# Side-chain changes in a minibinder against a DUF2004 domain-containing protein

The target is a DUF2004 domain-containing protein.

Target sequence: MAIEHDFFGLIDETASGGLVWGDTVELADQSVELELRAEKQSLVTEDALDAAAALIQRLDGFDARARDALIAELSLRQSAATSYIDEHVDRMGETLLDLLVYNSGDIAIDVLRSLQLLRIVIRPGTTDEEEVFATFDYAIDAEETDTVLTVSFDARGDVVAVETQS

Starting minibinder: SPASFTPAERERSRRFLRLLFPMIPPSKARILEQLKEIARRALEGEISGEQAVREIDEYEGYLSRSEGIVLALLKQVLRREDQ

Co-folded model of the target and the binder:
């Protein structure tokens, strides 16, 4: 049975009893895939759907917070963000510089600031408030789908993890 | 043989290095001059790429993370002559 919501309209039920909804949105010249999904419809509250809608309506603010978290990882000796940079320097060499849209004088910062937001997945059916509510996937090259930097938010809108995802 | 760069490869490498070297800040101008000389010697075949990498590695401890990325890119360019 489908759910109806003021922002999402009809949200389809999956064969396994979950929910799925998808769309594409533009954010500052980026085409971003949006997915809303839950494994169990019975765990999805209207408050969680309202939070998902609020996130989508404030997407530029969440994107800015995610990018701040990526930059903050440069203060760590080793992190998901620093590993992502090192791997792409090793694999791409000089072609990495062609993808940069900033020239701050600091290549690590320029790489992280040049990442493209590819996809957002919102999971409103979590059973634990500390669980991941939304993930934002970033990559230096939109054609690259093998490895992304993922920033995870909890339901309060706080960043709780930065990870490399394959 | 110590593989040498073709004229086209050498010119491409020089163009790329001209993009990299400005990323070393003026406060490290002494190091920058030494890196330029190592690169020149390697591109002209005076030293192997492997030797150039070893000489460049001596500067790792004096550099920030981003400057270390510049060195990594420089070493990749110079290693090509050893293939």
């Amino acid at each position: 049975m489908a759910i109806e919501h003021d922002f999402f309209g009809l949200i389809d039920e999956t064969a396994s009893g979950g929910l799925v909804w998808g769309d594409t949105v533009e954010l500052a010249d980026q085409s971003v895939e949006l997915e809303l999904r839950a494994e169990k419809q019975s765990l999805v509250t209207e408050d969680a759907l309202d939070a998902a809608a609020a996130l989508i309506q404030r997407l530029d603010g969440f994107d800015a917070r995610a990018r701040d978290a990526l930059i903050a990882e440069l203060s760590l000796r080793q992190s998901a963000a620093t590993s992502y940079i090192d791997e792409h320097v090793d694999r791409m060499g000089e072609t990495l510089l062609d993808l940069l849209v900033y020239n701050s004088g600091d290549i690590a910062i320029d790489v992280l600031r040049s990442l493209q937001l590819l996809r957002i997945v919102i999971r409103p059916g979590t059973t634990d408030e500390e669980e991941v509510f939304a993930t934002f996937d970033y990559a230096i090259d939109a054609e690259e789908t093998d490895t992304v930097l993922t920033v995870s938010f909890d339901a309060r809108g706080d960043v709780v993890a930065v990870e490399t995802q394959s | 043989s110590p593989a040498s760069f073709t004229p086209a490869e050498r010119e491409r490498s020089r163009r790329f290095l001209r993009l990299l070297f400005p990323m070393i800040p003026p406060s490290k101008a002494r190091i920058l001059e030494q890196l330029k000389e190592i690169a020149r010697r390697a591109l002209e075949g005076e030293i192997s790429g492997e030797q150039a990498v070893r000489e460049i590695d001596e500067y790792e401890g004096y550099l920030s993370r981003s400057e270390g990325i510049v060195l990594a890119l420089l070493k990749q360019v110079l290693r090509r002559e050893d293939q």

All structures and changes in binding described here are computed, not measured.

## Helix 4 and the surface around the target's Val89

The first trial is L73Y, on the binder's helix 4, and predicted affinity declines from the starting design. Leu73 rests against the target's Val89, Gly93 and Leu97, a nonpolar patch that suits its hydrocarbon side chain. The tyrosine variant cannot be placed reliably on the target, so it is only a guess that the larger, polar-tipped ring fits poorly. The starting design remains the parent, the best design so far on which the next mutation is made.

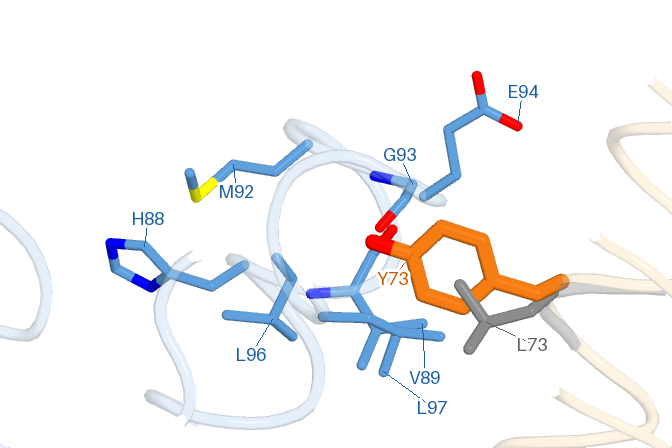
L73Y laid onto the parent's pose, with the old side chain in gray, the new one in orange, and target residues including Val89, Gly93 and Leu97 in blue. Here and below, any dashes link polar atoms that lie close in one sampled model; the text counts only contacts that most of the models share.

With A72R, one position earlier, predicted binding goes up. Ala72 only grazes the target's Val89. Arginine lies against Val89 and Asp86, hydrogen bonds to the Asp86 backbone, and forms salt bridges with both Asp86 and Asp90. These acids sit a helical turn apart, where one long, positive side chain can reach both. That probably outweighs a hydrogen bond lost between the binder's Arg65 and the backbone of the target's Arg77. A72R is carried forward.

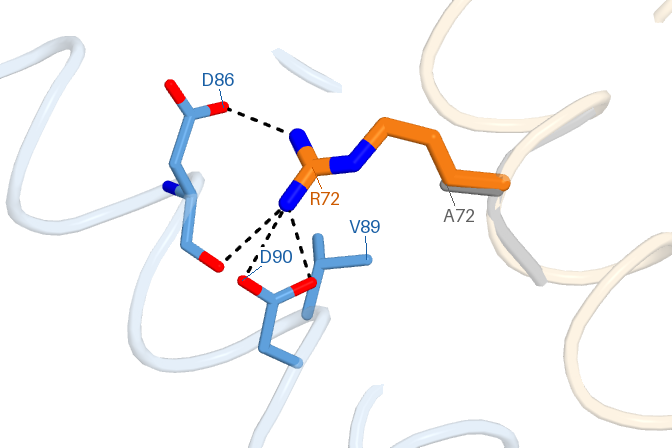
A72R beside the target's Asp86, Val89 and Asp90.

Against this new parent, R72M is predicted to bind far more weakly. Methionine is long and flexible, but it has no charge to replace arginine's salt bridges with the target's Asp86 and Asp90. No dependable model of the complex emerges, though the result suggests that length alone is not enough here. Arg72 stays.

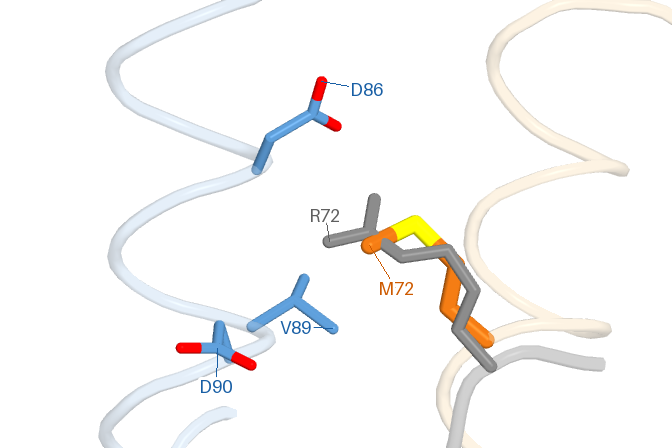
R72M with the target's Asp86, Val89 and Asp90.

The next mutation is S66W, further along helix 4, and the computed verdict is that it destabilizes binding. Ser66 touches the target's Asp106 and Ile107, and hydrogen bonds to Asp106 and to the backbone of Ile107 and Ala108. A bulky, mostly nonpolar indole probably cannot reproduce those polar contacts, although the variant's placement is too uncertain to show this. The parent keeps serine.

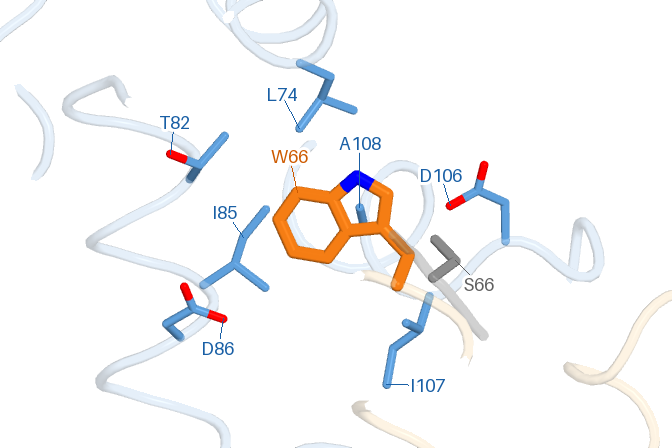
S66W among target residues including Asp106, Ile107 and Ala108.

I69M yields a binder expected to grip the target less firmly than the parent does. Ile69, a turn from Ser66, nestles among the target's Ile85, Val89, Ile107 and Ala108. Methionine is also hydrophobic, so the loss may reflect its unbranched shape and greater flexibility, but there is no trustworthy bound structure to check. Ile69 is retained.

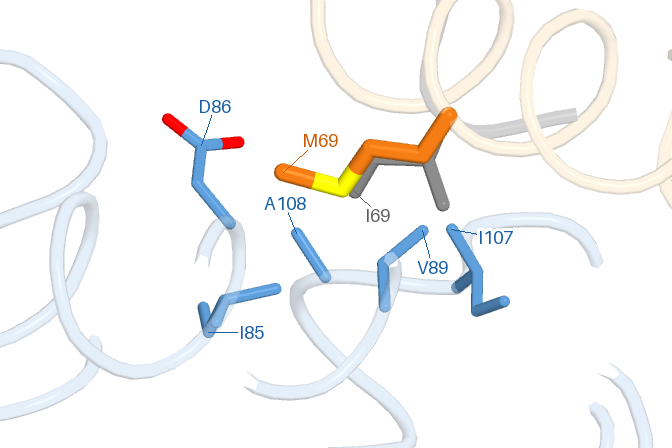
I69M with the target's Ile85, Val89, Ile107 and Ala108.

## Helix 1 and the target from Leu97 to Asp110

Were the binder to take on L19R, in helix 1, the predicted result would be better binding. Leu19 has no lasting contact with the target, whereas arginine leans on the target's Leu97 and forms a salt bridge with Asp98. Its hydrocarbon stem and charged tip suit this pairing of a greasy residue with an acidic neighbor. Elsewhere, the binder's Arg65 regains its bond to the target's Arg77 backbone, while the binder's Ser66 loses its packing against the target's Ile107 and its bond to the Ala108 backbone. L19R joins the parent.

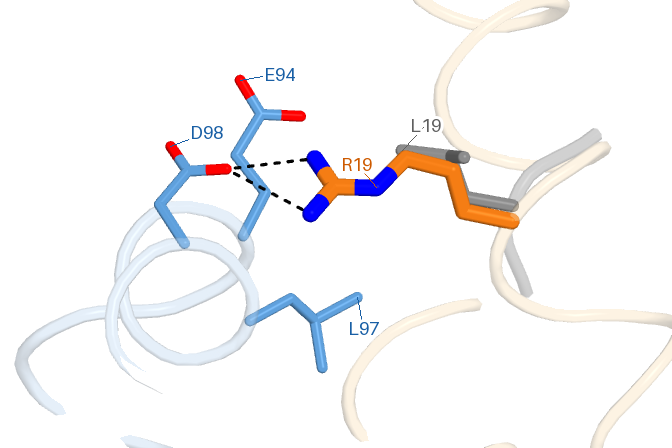
L19R beside the target's Glu94, Leu97 and Asp98.

For R19E, predicted affinity falls below the parent's. Glutamate gives up both the contact with the target's Leu97 and the salt bridge to Asp98, and finds no steady partner of its own. A negative charge is probably unwelcome so near an aspartate. The binder's Ser66 recovers its bond to the target's Ala108 backbone, apparently too little to compensate, and Arg19 stays.

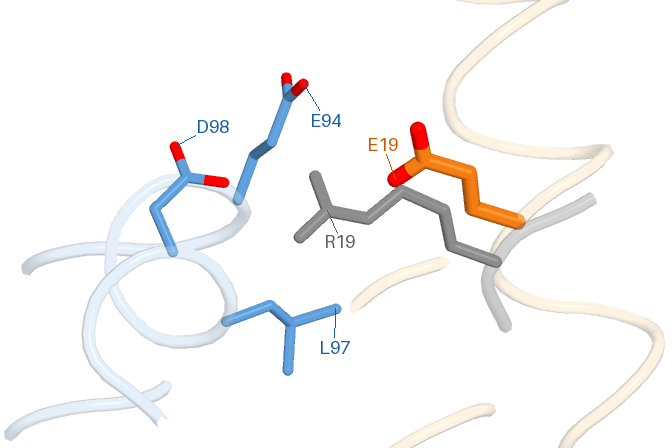
R19E with the target's Glu94, Leu97 and Asp98.

With M23Y, one turn along helix 1, predicted binding goes up sharply. Met23 makes nonpolar contacts with the target's Leu97 and Ile107. Tyrosine instead lies along Gly105, Asp106 and Ile107 and hydrogen bonds to Asp110. The likely advantage is a flat ring that covers the end of this target loop while its hydroxyl reaches an acid.

On helix 4, Ser66 regains its bond to the target's Ala108 backbone but stops packing against Asp106, and the binder's Leu73 loses touch with the target's Leu97. M23Y is carried forward.

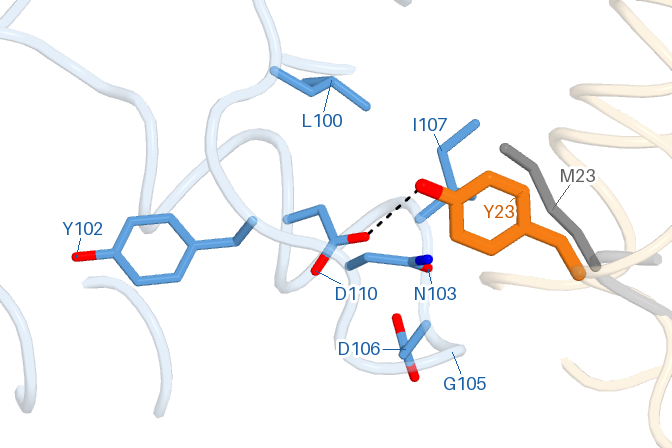
M23Y among target residues including Gly105, Asp106, Ile107 and Asp110.

Compared with that parent, Y23R is predicted to be a weaker binder. Arginine forms a salt bridge with the target's Asp110, hydrogen bonds to the Tyr102 backbone, and touches Asn103 and Ile107. However, the ring's contacts with Gly105 and Asp106 disappear. The binder's Arg19 also loses a bond to the target's Leu97 backbone, while the binder's Ser66 again packs against the target's Asp106. A new salt bridge seems not to repay what is lost, so Tyr23 remains.

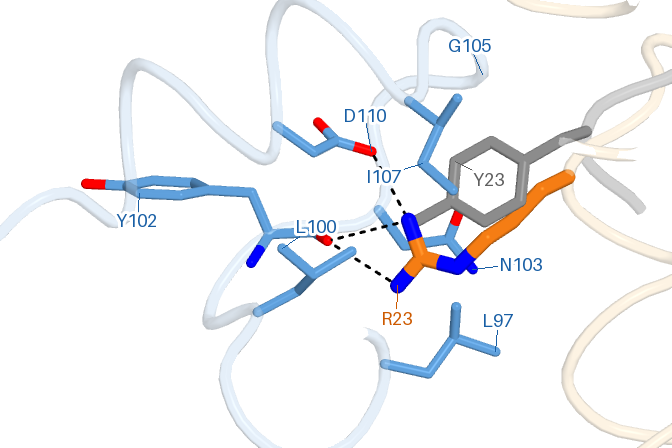
Y23R with target residues including Tyr102, Asn103, Ile107 and Asp110.

## Helix 4 and the surface around the target's Ala108

Back on helix 4, the mutation I69V is computed to destabilize binding. In the current parent, Ile69 touches the target's Val89, Ile107 and Ala108. Valine, one carbon smaller, reaches only Ile107. Together with the methionine result, this suggests that the site needs both isoleucine's reach and its branched shape. The parent is unchanged.

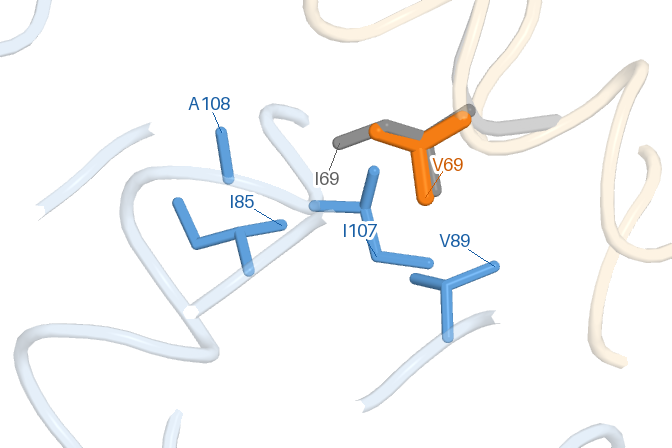
I69V with the target's Ile85, Val89, Ile107 and Ala108.

S66I gives a binder predicted to hold the target far less firmly. Serine's hydrogen bonds to the target's Asp106 and to the backbone of Ile107 and Ala108 give way to simple packing against Asp106 and Ala108. Covering polar groups without offering them a partner is a plausible cost. The binder's Arg65 also loses its bond to the target's Arg77 backbone, and the binder's Ile69 loses contact with the target's Ala108. Serine stays.

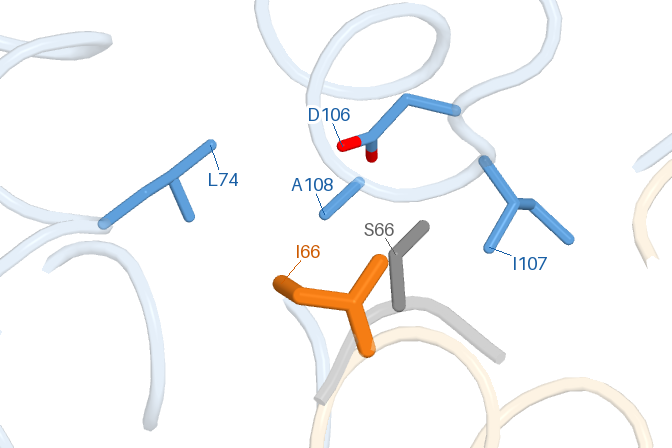
S66I beside the target's Leu74, Asp106, Ile107 and Ala108.

If the binder takes on R65W, next door, binding is expected to improve. Arg65 hydrogen bonds to the backbone of the target's Leu76 and Arg77 and touches Thr82. Tryptophan trades those bonds for a broad footprint on Leu74, Thr82, Ile85, Asp86 and Ala108, plus a hydrogen bond to Asp86. A large ring with one hydrogen bond donor appears well matched to a largely nonpolar patch edged by an acid. The gain comes even though the binder's Ser66 loses its bond to the target's Ile107 backbone and its Ile69 no longer touches the target's Ala108. R65W enters the parent.

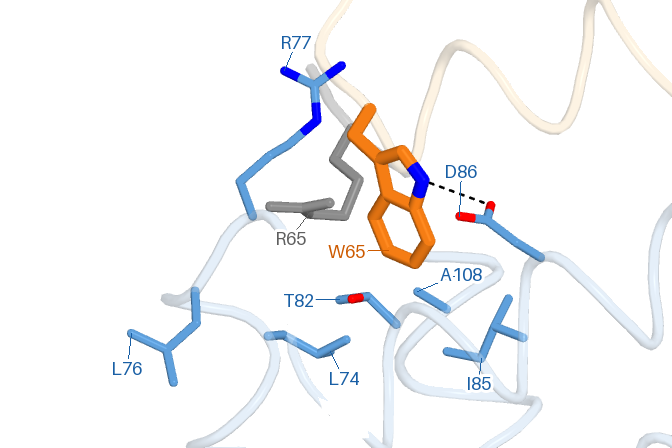
R65W among target residues including Leu74, Arg77, Thr82, Ile85, Asp86 and Ala108.

## Binder positions facing the target's Asp106 loop

For S66Y, predicted affinity drops far below the parent's. Ser66 now hydrogen bonds to the target's Asp106 and the Ala108 backbone, while tyrosine merely rests against those two residues. Both side chains carry a hydroxyl, but tyrosine presumably holds it too far out to make the same bonds. The mutation is dropped.

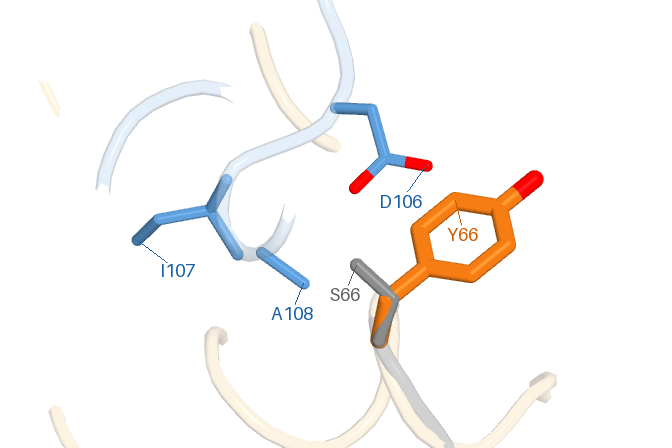
S66Y with the target's Asp106, Ile107 and Ala108.

With S66K, predicted binding stays about where it is. Lysine also gives up serine's hydrogen bonds and lies against the target's Asp106 and Ala108, but it adds a salt bridge to Asp106. This suggests that the position can accept a longer side chain if it still supplies a polar partner for that acid. With no clear gain, the parent keeps Ser66.

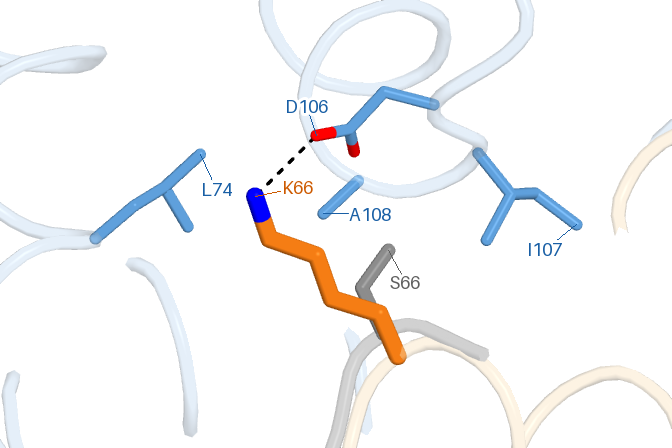
S66K beside the target's Leu74, Asp106, Ile107 and Ala108.

Set against the parent, Y23H on helix 1 is predicted to bind far more weakly. Histidine keeps the hydrogen bond to the target's Asp110 and the packing against Ile107 and Asp110, but its smaller ring touches Asn103 in place of Gly105 and Asp106. Arginine loses those same two contacts, which hints that tyrosine's coverage of the loop matters, though the contacts alone do not explain so large a drop. Tyr23 stays.

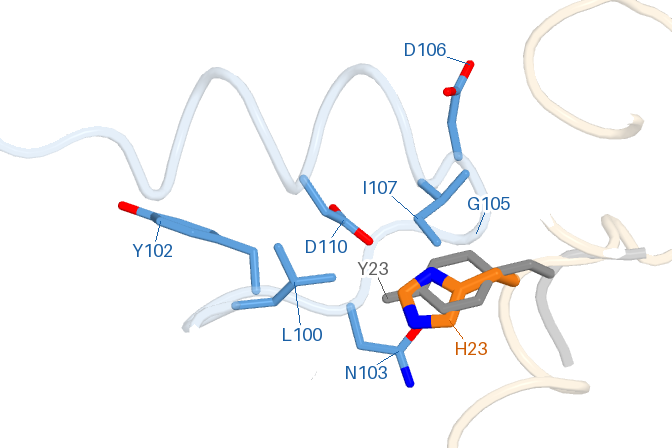
Y23H among target residues including Asn103, Gly105, Asp106, Ile107 and Asp110.

## The interface as a whole

The best design in the series carries L19R, M23Y, R65W and A72R. It is predicted to bind far better than the starting design, and its interface is modelled with confidence.

Final sequence: SPASFTPAERERSRRFLRRLFPYIPPSKARILEQLKEIARRALEGEISGEQAVREIDEYEGYLSWSEGIVLRLLKQVLRREDQ

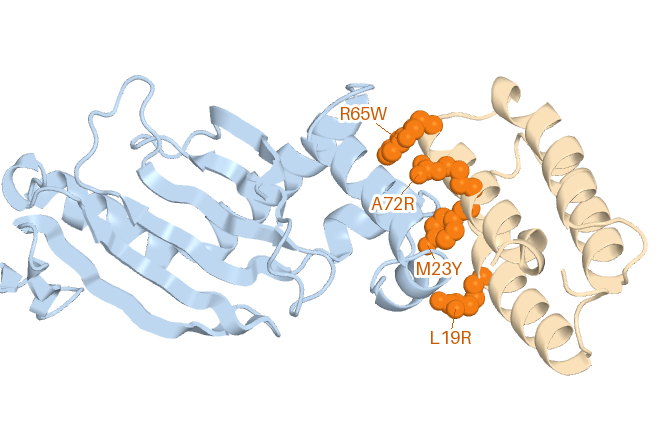
The whole final complex, with the target in pale blue, the binder in pale orange, and the side chains that differ from the start as orange spheres.

The predictions favor a binder that covers this target's nonpolar patches and gives the neighboring acids a partner. On helix 4, that means tryptophan at 65 for broad packing and a bond to the target's Asp86, and arginine at 72 to bridge Asp86 and Asp90. Binder positions 69 and 73 favor isoleucine and leucine, respectively, around the target's Val89. Position 66 does best with a polar partner for the target's Asp106, either serine or lysine.

On helix 1, the predictions favor arginine at 19 for the target's Asp98, and tyrosine at 23 to cover the target's Gly105 to Ile107 while reaching Asp110. The binder's Phe16 and Leu20 also touch the target's Leu97, and the binder's Gln76 bonds to the target's Val89 backbone, but no trial tests these three.

The changes to avoid, by these predictions, are a negative charge at binder position 19, uncharged methionine at 72, aromatic rings or isoleucine at 66, and tyrosine at 73. Even plausible substitutes fall short where shape seems to count: valine or methionine at 69, and histidine or arginine at 23.